Engineer: The target is the protein component of ribonuclease P from Pseudomonadota: MKILTIKKSLEFQKIGKKGSKFFAKSILLFSSPTPQIYFQNLSQNKRAKDFCRIGYTVAKTVSKSAVIRNRAKRKLRESFRKLAILHAKNHFDYVIIARKEIIDADYKKIFGDLKFCLTKIHKISV

The starting design is a 72-residue minibinder: DEDDRYTLIMIIQYGRYVLDEFEASPKSDTEYRNFLLSEARRLVEELDGFEKLGELTPEGRRVRDSLRRILQ

Where do they meet?

Analyst: Binder helix 1 lies across a hydrophobic patch that includes target F12, F30, V95 and I97, while helix 2 reaches target F23, T61 and R99. Binder acids pair with target K60, K73 and R99. All structures and outcomes here are computed, not measured. Each step is compared with the reference, the best design so far, and only improvements are carried forward.

Engineer: Is E2D an upgrade?

Analyst: No, more of a predicted sidegrade. Neither acid at this helix 1 position keeps a steady contact with the target, so shortening it probably matters little.

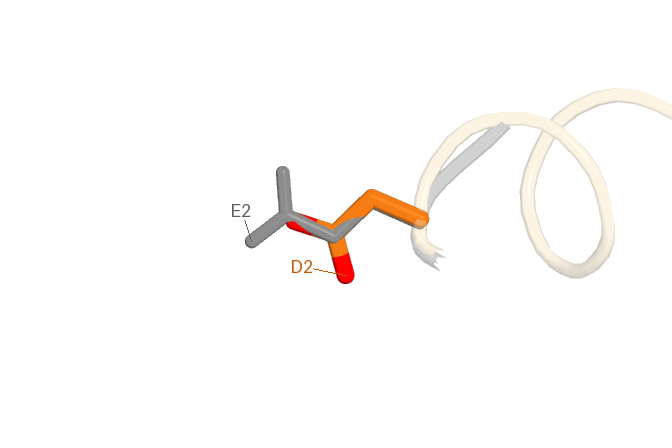
E2D, with the old side chain gray and the new one orange; target residues, blue in close-ups, are too distant to appear here. Each close-up shows one of several predicted models, with close polar atoms joined by dashes; the description keeps to bonds found in a majority of the models.

Engineer: Is M10I/E55H a gain, a loss or neutral for binding?

Analyst: A large predicted loss. M10 on helix 1 nestles among target F12, I15, G16, F30, V95 and I97; isoleucine keeps only F12, F30 and I97. Binder loop position 55 gives up a faint contact with target K60, and binder D4 loses its salt bridge there. The shorter, branched isoleucine probably fills the patch poorly, though neither change is tested alone.

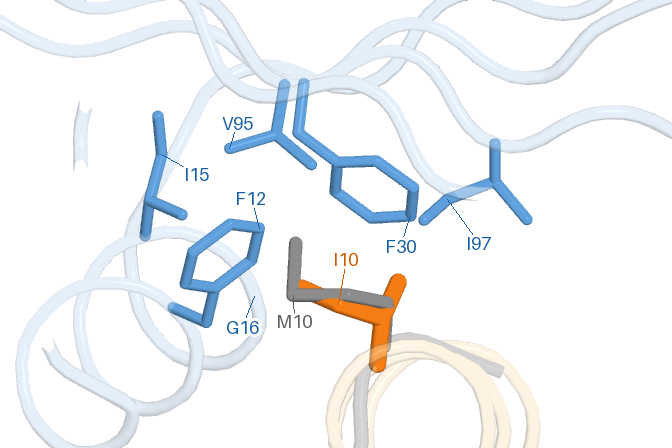
M10I among target F12, I15, G16, F30, V95 and I97.

Engineer: Assume Q13P/E55Q is introduced. Is binding predicted to drop?

Analyst: No, it's predicted to stay level. Binder Q13 on helix 1 rests against target G16 and K17, while proline keeps only G16. Position 55 again leaves target K60. Proline usually strains a helix, and the contacts don't explain this tolerance.

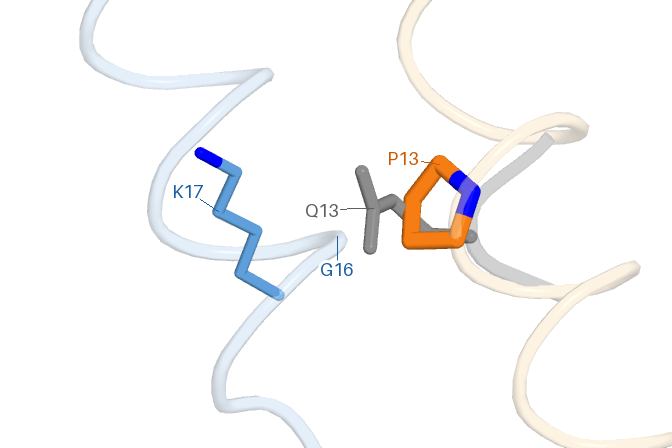
Q13P beside target G16 and K17.

Engineer: Is Y17Q/L43A an upgrade?

Analyst: No, a predicted downgrade. Y17 on helix 1 lies against target K21 and F23; glutamine hydrogen-bonds to K21 but leaves F23. On helix 2, alanine loses leucine's light touch on target R99. Reduced nonpolar contact may be the cost, but either change could be responsible.

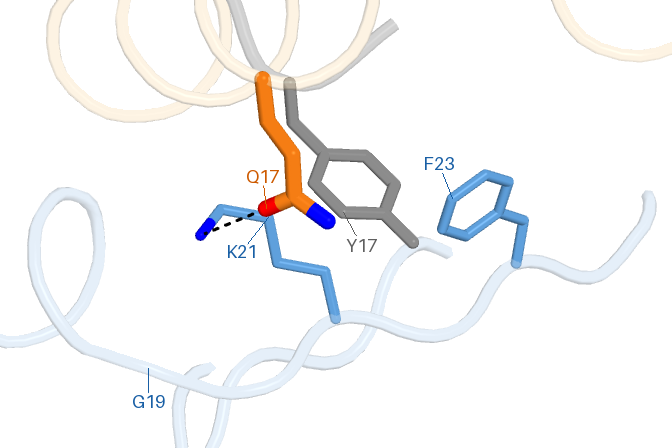
Y17Q near target G19, K21 and F23.

Engineer: How would you label I9L: gain, loss or neutral?

Analyst: Neutral, by prediction. Isoleucine sits against target Q13, whereas leucine only grazes target S9 and Q13. That suggests this helix 1 contact contributes little.

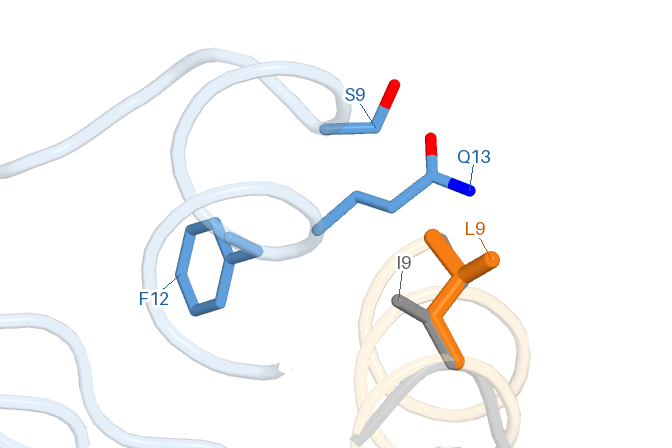
I9L near target S9, F12 and Q13.

Engineer: With E46M, is binding expected to drop?

Analyst: Yes, it's predicted to drop. E46 on helix 2 forms a salt bridge with target R99, while uncharged methionine merely brushes target T61 and A98. Binder R42 also loses its hydrogen bond to the backbone of target K25. An acid may suit this basic neighborhood, but both links also vanish with Q13P/E55Q at no evident cost, so they aren't the whole explanation.

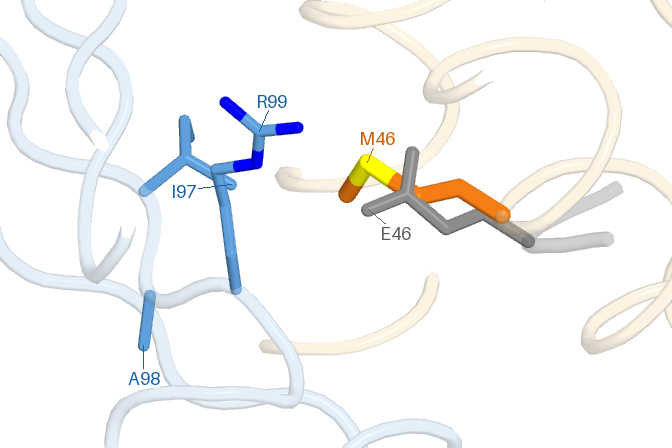
E46M near target I97, A98 and R99.

Engineer: Would Y6F/G49Q be an upgrade?

Analyst: No, a sidegrade in the predictions. Without its hydroxyl, binder residue 6 on helix 1 loses a hydrogen bond to the backbone of target K7, but the ring still meets target S9, F12 and T57 and adds K8. Q49 on helix 2 settles against target T61. The hydroxyl looks dispensable, unless the new contacts compensate.

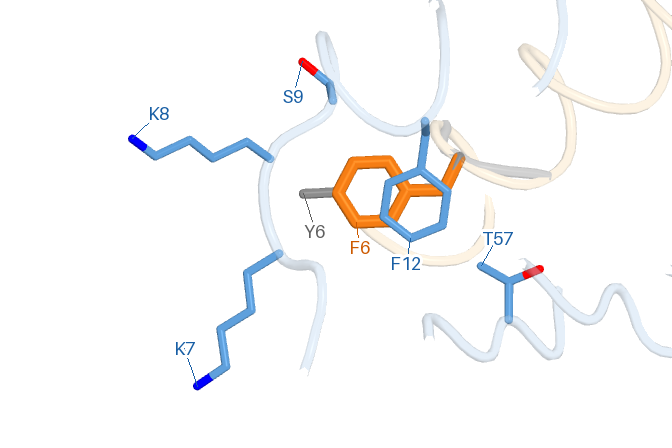
Y6F with target K7, K8, S9, F12 and T57.

Engineer: Gain, loss or neutral for M10A/R42V?

Analyst: A large predicted loss. Alanine at binder position 10 reaches only target F30 and I97. Valine on helix 2 touches target E101 but lacks arginine's salt bridge to it and its hydrogen bond to the backbone of target K25. Binder D3 and D4 also lose polar links to target V58 and K60. As with isoleucine, an underfilled patch is plausible, though R42V may contribute.

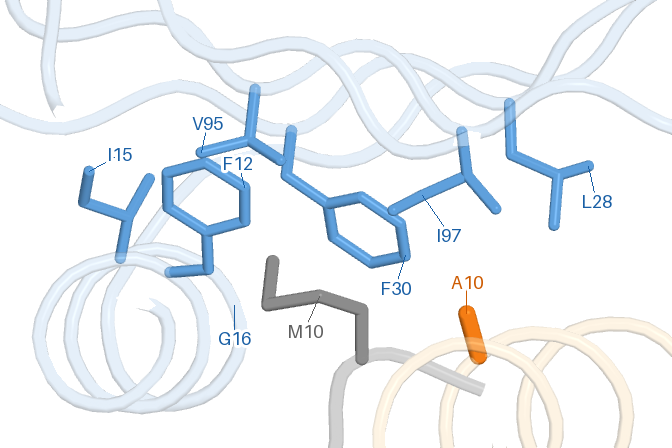
M10A among target F12, I15, G16, L28, F30, V95 and I97.

Engineer: Suppose L43E goes in. Is binding predicted to fall?

Analyst: No, it's predicted to stay level. Leucine hardly reaches target R99, and glutamate only skims target L28 and R99, forming no salt bridge. Binder E46 trades its bridge to R99 for a hydrogen bond to target T61. Simply adding an acid nearby seems insufficient.

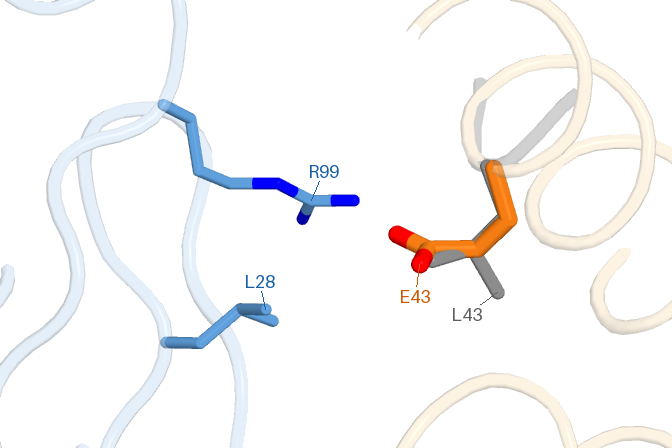
L43E near target L28 and R99.

Engineer: Does D3A/R42A count as an upgrade?

Analyst: No, a predicted downgrade. D3 on helix 1 forms a salt bridge with target K73 and a hydrogen bond to the backbone of target V58. Alanine makes neither, and A42 likewise gives up target K25 and E101. The lost polar links probably matter, but their shares can't be separated.

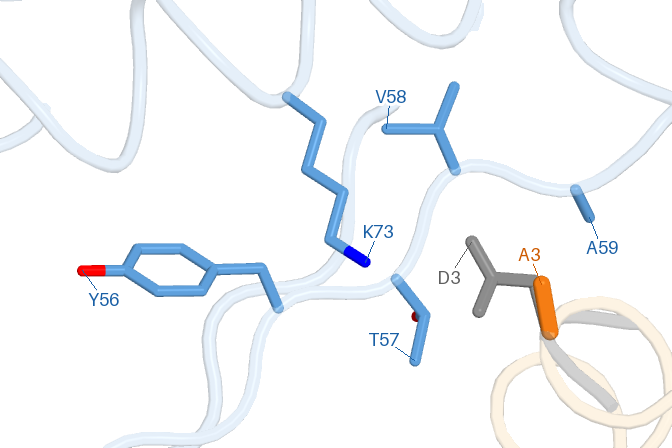
D3A near target T57, V58, A59 and K73.

Engineer: Is Y14M a gain, a loss or neutral?

Analyst: A predicted gain, and it replaces the starting design as the reference. Tyrosine on helix 1 contacts target F23 and L28; methionine keeps both and adds K21 and F30. Binder E39 also comes against target F23. A flexible nonpolar chain probably follows this strand surface better than a rigid ring.

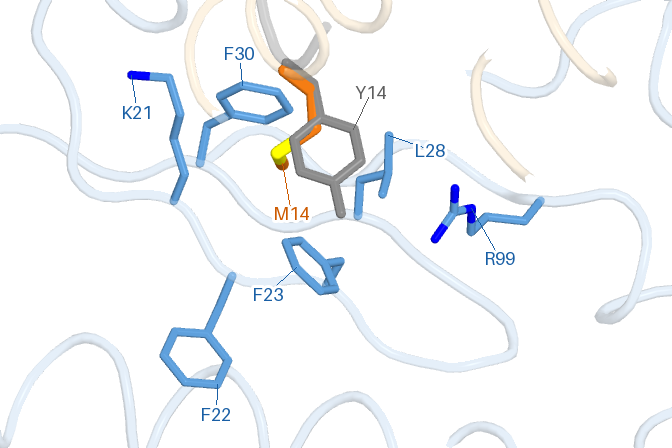
Y14M among target K21, F23, L28 and F30.

Engineer: Assume Y17M is added to that reference. Is binding predicted to drop?

Analyst: No, it's expected to hold level. Binder Y17 now contacts only target K21, and methionine reaches F23 as well. An aromatic ring seems unnecessary here.

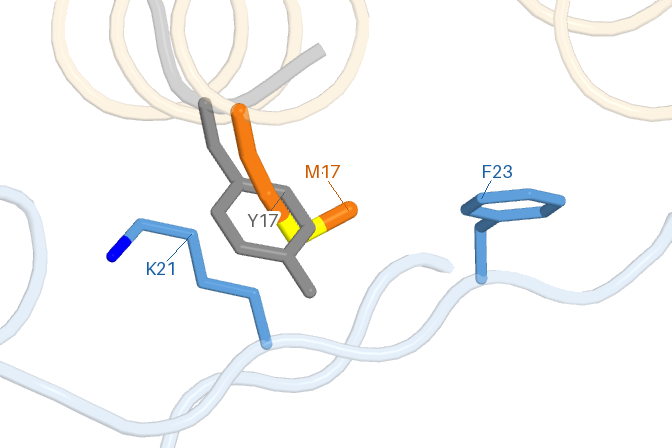
Y17M beside target K21 and F23.

Engineer: Is F50M an upgrade?

Analyst: No, a predicted sidegrade. F50 on helix 2 covers target A59 and T61, while methionine keeps just T61, so the A59 contact appears expendable.

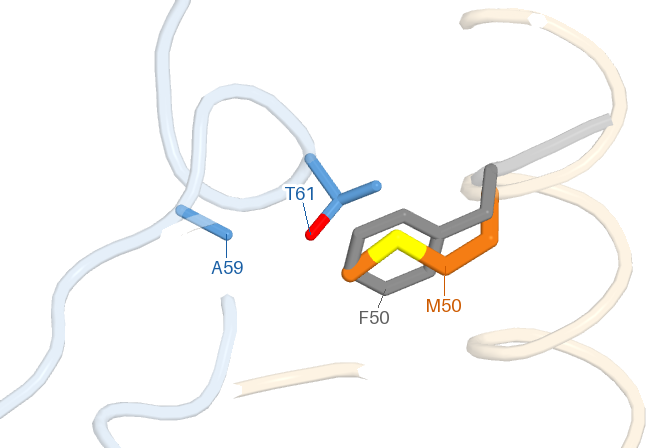
F50M beside target A59 and T61.

Engineer: Which label does M14L/L43Y get: gain, loss or neutral?

Analyst: Predicted neutral, so M14 stays. Leucine meets the same target residues, K21, F23, L28 and F30, and binder Y43 only brushes target F23, L28 and R99. Position 14 seems to accept either aliphatic chain.

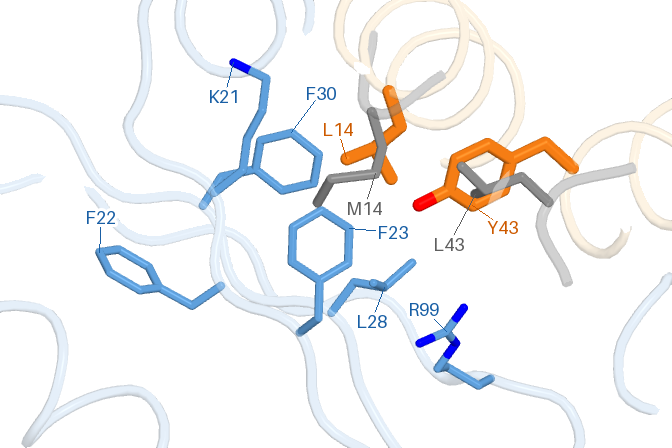
M14L/L43Y near target K21, F23, L28, F30 and R99.

Engineer: With D4E/L53E, is binding predicted to drop?

Analyst: Yes, it's predicted to drop. On helix 1, E4 keeps the hydrogen bond to the backbone of target K60 but loses the salt bridge. On helix 2, E53 exchanges leucine's contact with target K60 and T61 for a salt bridge to K64. Binder D3 also loses its hydrogen bond to target V58. The new charge pair apparently can't offset the disturbed fit along this target loop.

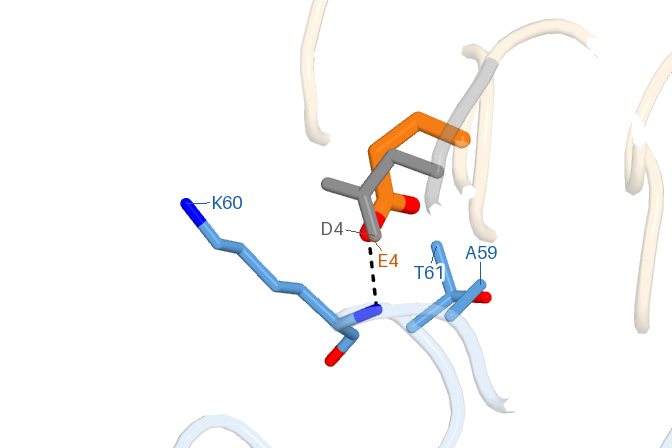
D4E near target A59, K60 and T61.

Engineer: Is Y6I/F50N an upgrade?

Analyst: Yes, a predicted upgrade, and both changes join the reference. Isoleucine keeps tyrosine's contacts with target S9, F12 and T57, while asparagine leaves target A59 and scarcely meets T61. Binder R5 gains a hydrogen bond to target S9, but that also appears in neutral steps. The contacts don't explain the gain, and neither change can be credited alone.

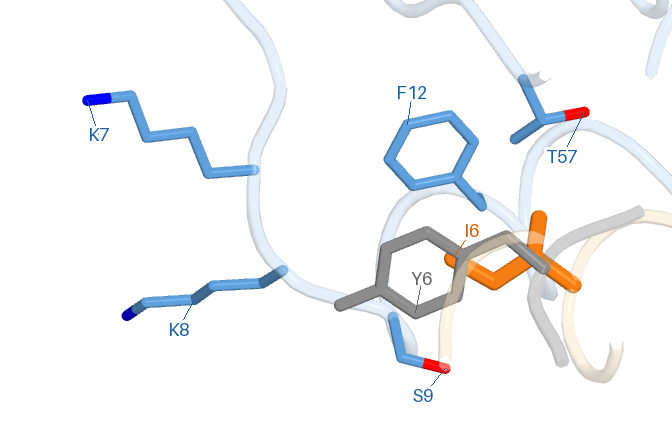
Y6I with target K7, K8, S9, F12 and T57.

Engineer: Which design is best overall?

Analyst: Y6I/Y14M/F50N, predicted to be far better than the start, with a confidently modelled interface: DEDDRITLIMIIQMGRYVLDEFEASPKSDTEYRNFLLSEARRLVEELDGNEKLGELTPEGRRVRDSLRRILQ

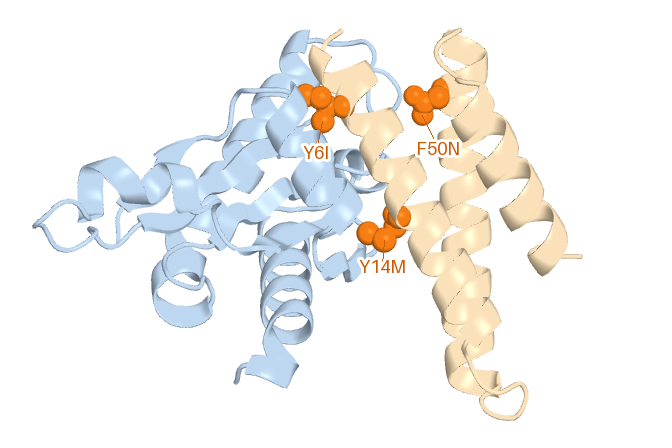
The final complex, with the target pale blue, the binder pale orange and side chains that differ from the start as orange spheres.

Engineer: What does this target want from a binder?

Analyst: The predictions favor a nonpolar face on helix 1: methionine at 10 against target F30, V95 and I97, methionine or leucine at 14 against target F23 and L28, and a hydrophobic residue at 6, best as isoleucine paired with N50. Around that face, they favor aspartates at 3 and 4 for target K73 and K60, glutamate at 46 near target R99, leucine at 53, and tyrosine or methionine at 17. Binder positions 2, 9 and 13 look more tolerant. The predictions argue against shortening M10, removing the acid at 3 or 46, or disturbing the fit around target K60, though much of that evidence comes from paired changes.